Side-chain requirements of a minibinder for a prolyl 4-hydroxylase domain protein

The site considered here asks a binder to cover nonpolar side chains on a short helix while accommodating the charged and polar groups around them. It belongs to a prolyl 4-hydroxylase alpha subunit Fe(2+) 2OG dioxygenase domain-containing protein from Pseudomonadota, and the binder is an 89-residue miniprotein that meets it mainly with β-strands. All structures are predicted, and all binding outcomes are inferred from them without measurement.

Target sequence: MIHVHDDFLSCYDELRAFADTADYAGEKNPVDGVIYPNINAKIPDAVRSEVIENLSDLLGRKPEKVTMFLRMSPAGVHVPHIAHHDLSMGQFSLMLYLNDHEQGGTGLLRHRRTGMSWAPEDPLFTAVAQADQNNTEAWAITSTAQMKQNRAAIFEAAQFHCALPVGGFGETPKDARTVLTVFFT

Starting binder: MARFKDPKKSQEVTIRKEGDLIRSVKLNGKPAKEMHAYYDEELGKEFIAARFDTDNEIILVIQDLKTGRIEHVELIDLKTKKYYEFKLE

The two are predicted to dock like this:
């Protein structure tokens, strides 16, 4: 299930302005060792503070192990895996959409071969799912969050998911798929 | 005991059951190095992943729990990401 919250940030204009000029050099994820292109993790303090405040309100407690970064996904950029989960990053994922149109979002996935919708704890079934990580036909979309400017989509990090559209869109920070990603527990 | 061969008959999977319980999965007579099971009540299926001495290959076995029949046996090559279906002999 994806929980959607519209107008998530009151300081959204600050985030949008930062996203337009940020340096998207890419970053190595220290947890899994994979280099993800087109990422900026130097999120403005006001944005970071409001995200944490809003998450605290939603949880009824302070979120733990908060990681956040901007990701720009222009058309044709290779990604290490299309279908994936983020269980190693925390309990929850939040995607905040910065694009001002609705032609994209996030899809939750079910692995067709095994019926798994959640990261298995079993290493053999993990390997079975990973064999299909870039085979889009091996996955059924079971629910979607449509992108909308300043919309937050929240779901459990253990759920298989992908960016929509697969393959990204646009070319610049202003017109490419741009999302603030937040992992927390 | 049920015997499953790949389409080219170069490999054989042997599955021993007691009732609906899958007791062993062998590839070319060799027992699995590890064998893990996942039961999906909604689909009414049991999934078994079996790994052998080579860490690059997994045998996936799917049993339909309504009928007790093994409906699929396949090898997943983790290096090439290719699948090879075995057929009941």
């Amino acid at each position: 299930m994806i929980h959607v919250h519209d107008d998530f940030l009151s300081c959204y204009d600050e985030l949008r302005a930062f996203a337009d000029t940020a340096d998207y050099a890419g970053e190595k994820n220290p947890v899994d060792g994979v280099i993800y292109p087109n990422i900026n993790a130097k999120i403005p303090d006001a944005v970071r503070s409001e995200v944490i405040e809003n998450l605290s309100d939603l949880l009824g407690r302070k979120p733990e192990k908060v990681t956040m970064f901007l990701r720009m996904s222009p058309a044709g950029v290779h990604v290490p895996h299309i279908a994936h989960h983020d269980l190693s990053m925390g309990q929850f994922s939040l995607m905040l959409y910065l694009n001002d149109h609705e032609q994209g979002g996030t899809g939750l996935l079910r692995h067709r071969r095994t019926g798994m919708s959640w990261a298995p704890e079993d290493p053999l079934f993990t390997a079975v799912a990973q064999a299909d990580q870039n085979n889009t036909e091996a996955w059924a979309i079971t629910s979607t969050a449509q992108m909308k400017q300043n919309r937050a989509a929240i779901f459990e990090a253990a759920q298989f998911h992908c960016a929509l559209p697969v393959g990204g869109f646009g070319e610049t920070p202003k017109d490419a798929r741009t999302v603030l990603t937040v992992f927390f527990t | 005991m049920a015997r499953f061969k790949d389409p080219k008959k170069s490999q054989e999977v042997t599955i021993r059951k007691e009732g609906d319980l899958i007791r062993s999965v062998k590839l070319n007579g060799k027992p699995a190095k590890e064998m893990h099971a996942y039961y999906d009540e909604e689909l009414g299926k049991e999934f078994i992943a079996a790994r052998f001495d080579t860490d690059n290959e997994i045998i996936l076995v799917i049993q339909d729990l309504k009928t007790g029949r093994i409906e699929h046996v396949e090898l997943i090559d983790l290096k090439t990401k290719k699948y090879y279906e075995f057929k009941l002999e």

Each design mutates the working design, meaning the best binder so far. The first applies Glu34Asn+Tyr38Phe to the starting binder's fourth strand, where Glu34 touches target Leu124 and Tyr38 lies against target Met116 and Phe125. The pair is predicted to impair binding severely. No reliable pose emerges, so contacts cannot explain the loss or assign it to either mutation.

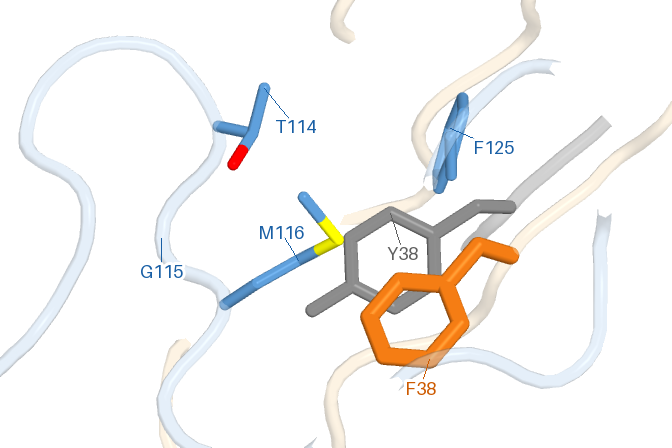
Tyr38Phe near target Thr114, Gly115, Met116 and Phe125, with the old side chain gray, the new one orange and target residues blue. In every panel, a dashed line is a polar contact in that particular model; the discussion ignores those that don't recur across predictions.

Glu34Arg changes only the glutamate beside target Leu124, reversing its charge. This design comes out far behind in the prediction, again without a dependable pose. Both designs that remove the glutamate fare badly, suggesting that its negative charge matters, although the leucine contact does not show why.

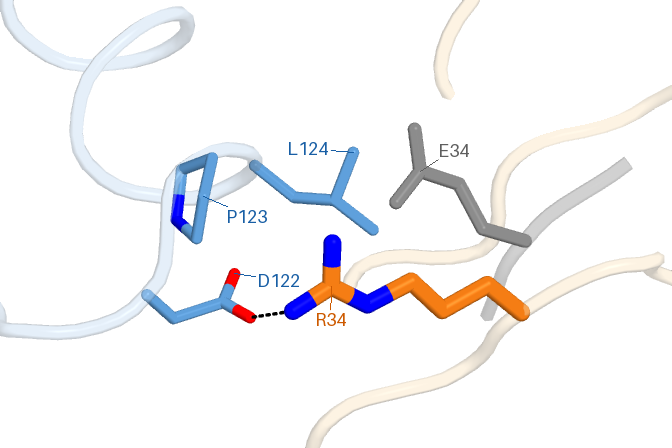
Glu34Arg with target Asp122, Pro123 and Leu124.

Further along the fourth strand, Asp40Ser replaces an aspartate that grazes target Gly115. The mutation is expected to enhance affinity and enters the working design. Serine only brushes target Thr114, but binder Leu43 now reaches that threonine and binder Phe47 reaches target Arg113. Binder Glu34, His36 and Leu60 lose contact with target Leu124, Pro123 and Arg113, respectively. A smaller, neutral residue may let the binder settle closer to the target loop.

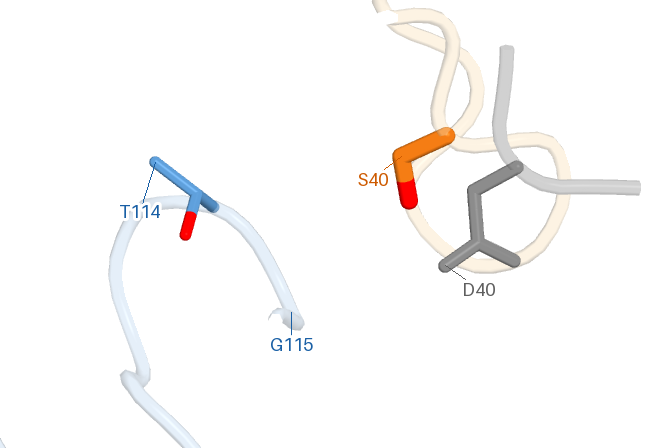
Asp40Ser beside target Thr114 and Gly115.

Ala49Ser adds a hydroxyl to a fifth-strand methyl group that rests on target Leu124 and Phe125. It is computed to be strongly unfavorable. Serine keeps both neighbors, and binder Tyr83 gains contact with target Ala131, so the likely cost is burying a polar group against nonpolar side chains.

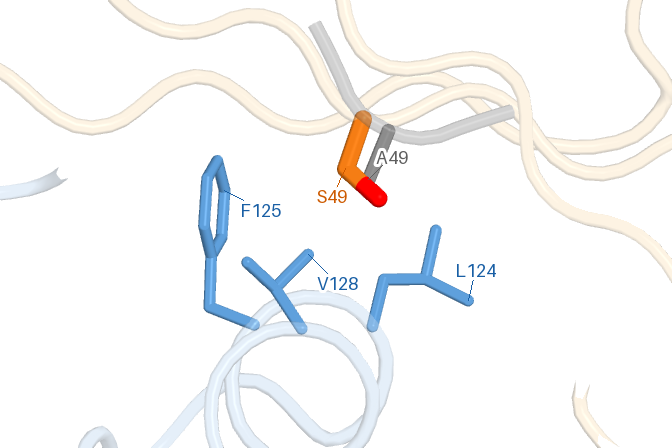
Ala49Ser with target Leu124, Phe125 and Val128.

In the seventh strand, Ile76Gln exchanges the isoleucine lying against target Val128 for an amide side chain. The prediction puts this design far behind. Glutamine still touches the valine and hydrogen-bonds to its backbone, while binder Leu43 leaves target Thr114. The new bond apparently cannot repay the loss of a branched hydrophobic fit.

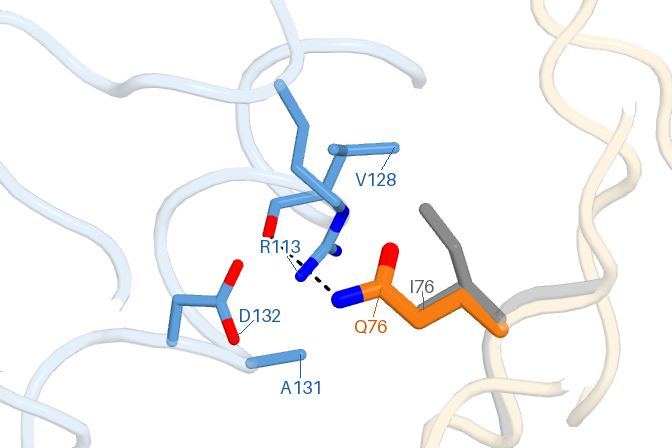
Ile76Gln with target Arg113, Val128, Ala131 and Asp132, the old binder overlaid on the new pose.

Lys81Trp alters an eighth-strand lysine that touches target Ala131. It is predicted to strengthen binding and is carried forward. The indole spans target Ala127, Gln130 and Ala131, and this broader cover of the helix probably explains the gain. Binder Tyr38 also bonds to the backbone of target Thr114, and binder Tyr83 reaches target Ala131. Binder Leu78 leaves target Ala127, and a salt bridge from binder Glu42 to target Arg110 is lost.

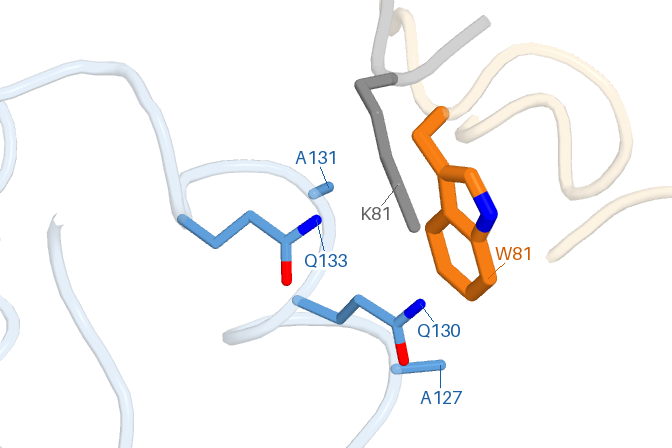
Lys81Trp with target Ala127, Gln130, Ala131 and Gln133.

Ser40Arg+Ala49Leu enlarges both the serine skimming target Thr114 and the alanine against target Leu124 and Phe125. Together they are expected to reduce affinity sharply. Arginine bonds to the backbone of target Thr114 and Gly115, and leucine additionally reaches target Val128, yet binder Tyr38 and Leu43 lose their hold on target Thr114. The added bulk may push the surfaces apart, though neither mutation can be blamed individually.

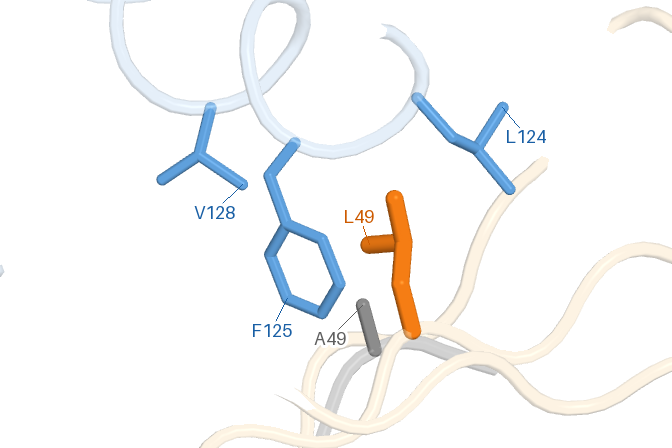
Ala49Leu with target Leu124, Phe125 and Val128.

Ala37Ser+Phe47Met changes a fourth-strand alanine at the edge of target Phe125 and a fifth-strand ring contacting target Arg113, Thr114 and Phe125. This design comes out ahead in the prediction and becomes the working design. Ser37 remains peripheral, and Met47 keeps the threonine and phenylalanine contacts. Target Arg113 now hydrogen-bonds to binder Tyr83, while binder Tyr38 releases target Thr114. Flexible methionine may give the arginine room to reorient, but the two mutations' contributions are not separated.

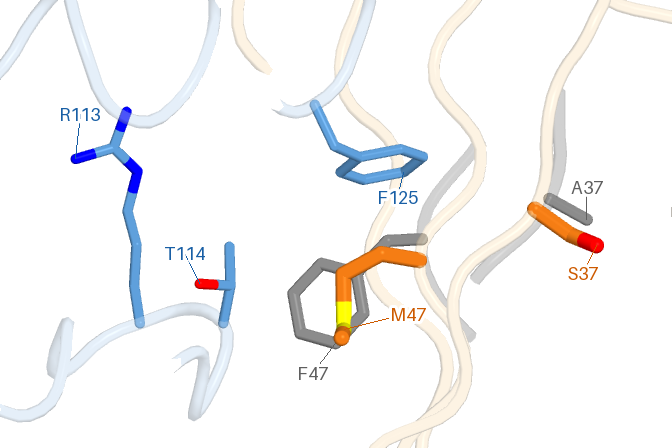
Ala37Ser+Phe47Met with target Arg113, Thr114 and Phe125.

Glu57Val removes a sixth-strand charge that has no persistent contact with the target. Predicted binding is essentially unchanged, and the working design stays as it is. Valine also stays clear of the target, which probably accounts for the indifference.

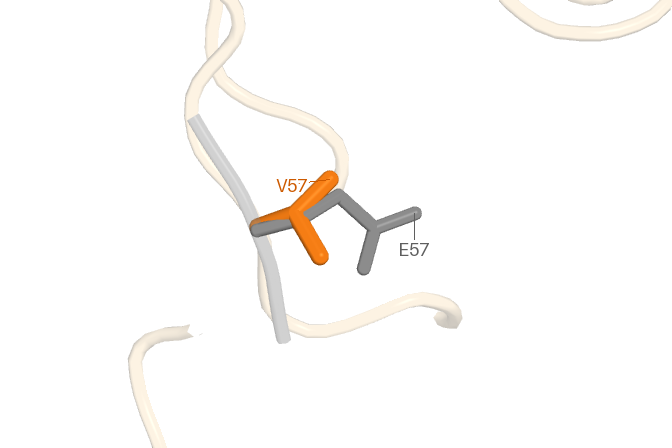
Glu57Val, with no target residue near enough to draw.

Arg23Asp reverses a charge on the third strand, also away from the interface. It is computed to be about neutral and is not retained. Aspartate finds no target partner either, suggesting that charge here matters little.

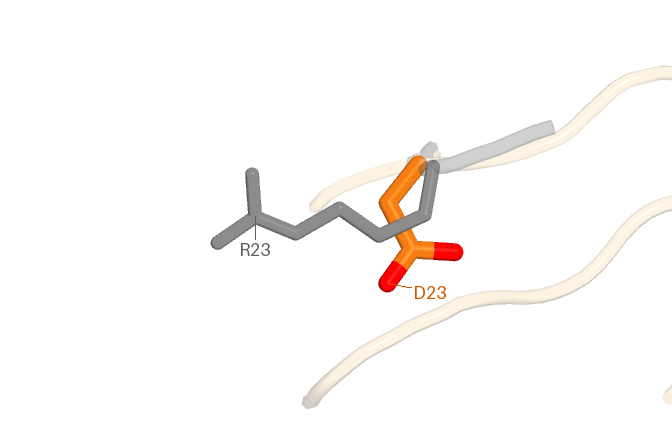
Arg23Asp, with no target residue within drawing range.

Ile15Val+Tyr38Met pairs a second-strand position outside the interface with the tyrosine on target Met116 and Phe125. The prediction places it level with the working design, which is kept. Methionine preserves both contacts, and binder His72 gains one with target Arg113. Position 38 thus seems able to do without a ring or hydroxyl, at least in this background.

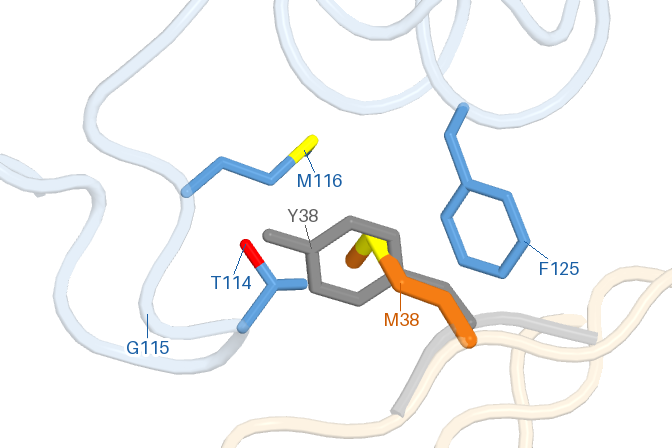
Tyr38Met with target Thr114, Gly115, Met116 and Phe125.

Trp81Ser+Tyr83Trp remodels the eighth strand. Trp81 covers target Ala127, Gln130 and Ala131, while Tyr83 touches that last alanine and hydrogen-bonds to target Arg113 and Asp132. The combination is predicted to weaken binding. Ser81 reaches only target Ala131, and Trp83 adds target Val128 and keeps the bond to the aspartate but not the arginine. Binder Leu60 shifts from target Val128 to Phe125, and binder Glu34 and Leu78 regain their starting contacts. Reduced helix cover, the missing hydrogen bond, or both could be responsible.

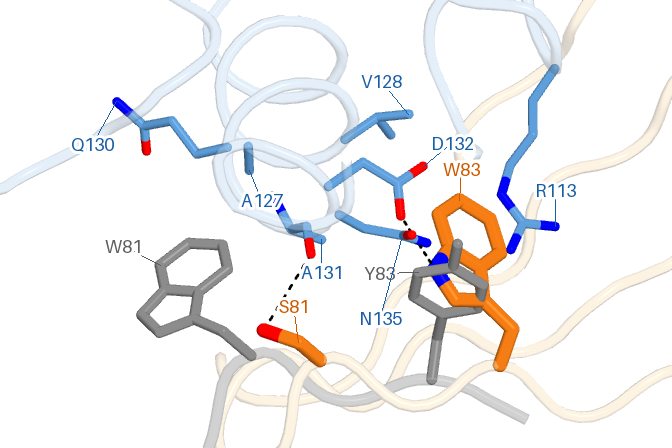
Trp81Ser+Tyr83Trp with target residues including Arg113, Ala127, Val128, Gln130, Ala131 and Asp132.

Ile76Val trims one carbon from the isoleucine on target Val128. The change is computed to be unfavorable. The shorter side chain scarcely reaches target Val128 and Ala131, and binder Leu43 loses target Thr114. Taken with the glutamine result, this suggests that the position needs both reach and nonpolar character.

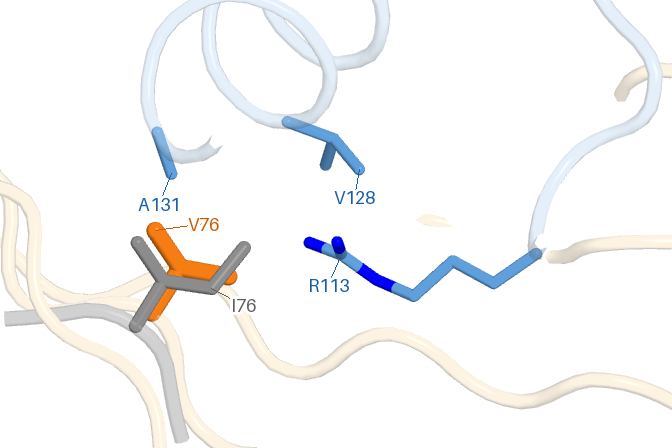
Ile76Val with target Arg113, Val128 and Ala131.

His36Tyr replaces a fourth-strand histidine that hydrogen-bonds to target Asp122 and lies against target Pro123 and Leu124. It is expected to reduce affinity greatly. Tyrosine touches target Asp122, Leu124 and Phe125 but forms no hydrogen bond, probably because its longer ring misplaces the donor.

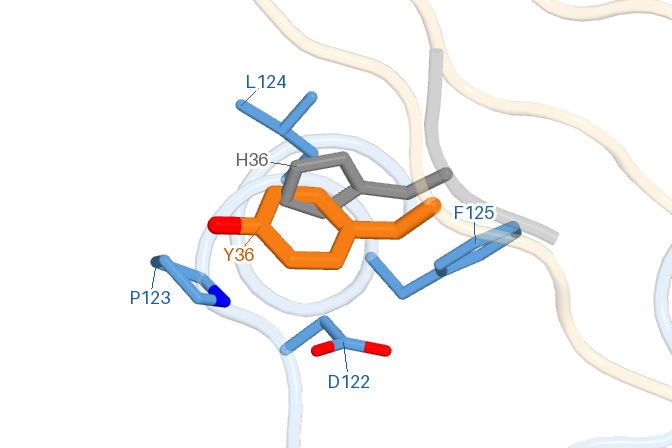
His36Tyr with target Asp122, Pro123, Leu124 and Phe125.

Glu42His changes a loop glutamate that, in the working design, again forms a salt bridge with target Arg110. The mutation is predicted to impair binding severely. No trustworthy pose is obtained, so loss of the charge pair is a plausible but unconfirmed cause.

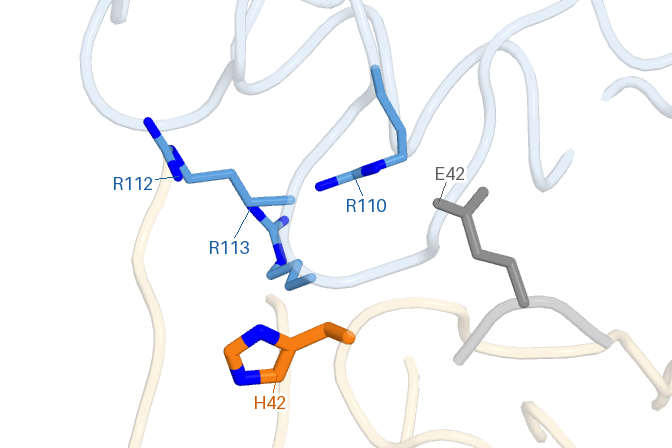
Glu42His overlaid on the earlier design's pose, with target Arg110, Arg112 and Arg113.

The best design overall carries Ala37Ser+Asp40Ser+Phe47Met+Lys81Trp. It comes out far ahead of the starting binder in the prediction, with a confidently modelled interface.

Final binder: MARFKDPKKSQEVTIRKEGDLIRSVKLNGKPAKEMHSYYSEELGKEMIAARFDTDNEIILVIQDLKTGRIEHVELIDLKTWKYYEFKLE

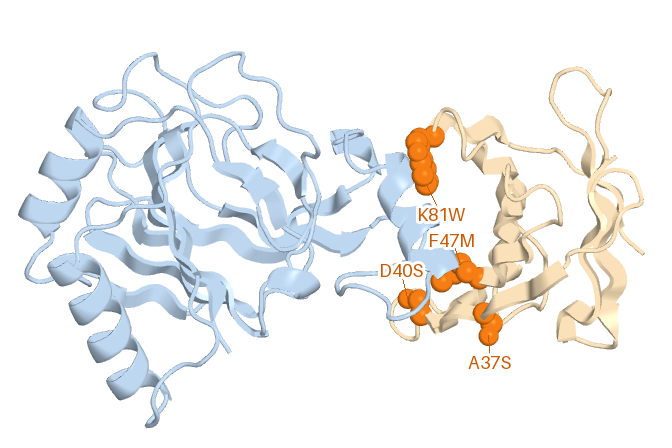
The whole final complex, with the target pale blue, the binder pale orange and side chains that differ from the start as orange spheres.

The predictions favor a binder that fits nonpolar side chains closely to the target helix: a small alanine at 49 against target Leu124 and Phe125, isoleucine at 76 on target Val128, and a broad tryptophan at 81 across target Ala127, Gln130 and Ala131. Beside target Phe125, tyrosine or methionine serves at 38, and methionine at 47 is favored together with serine at 37. Serine is preferred to aspartate at 40.

Around this center, the predictions favor matched polar partners: binder His36 for target Asp122, binder Glu42 for target Arg110, and binder Tyr83 for target Arg113 and Asp132. Binder Glu74 also pairs with target Arg113, although it is untested. The changes to avoid are polar residues at 49 or 76, a shorter side chain at 76, combined bulk at 40 and 49, tyrosine at 36, and removal of the glutamate at 34 or 42.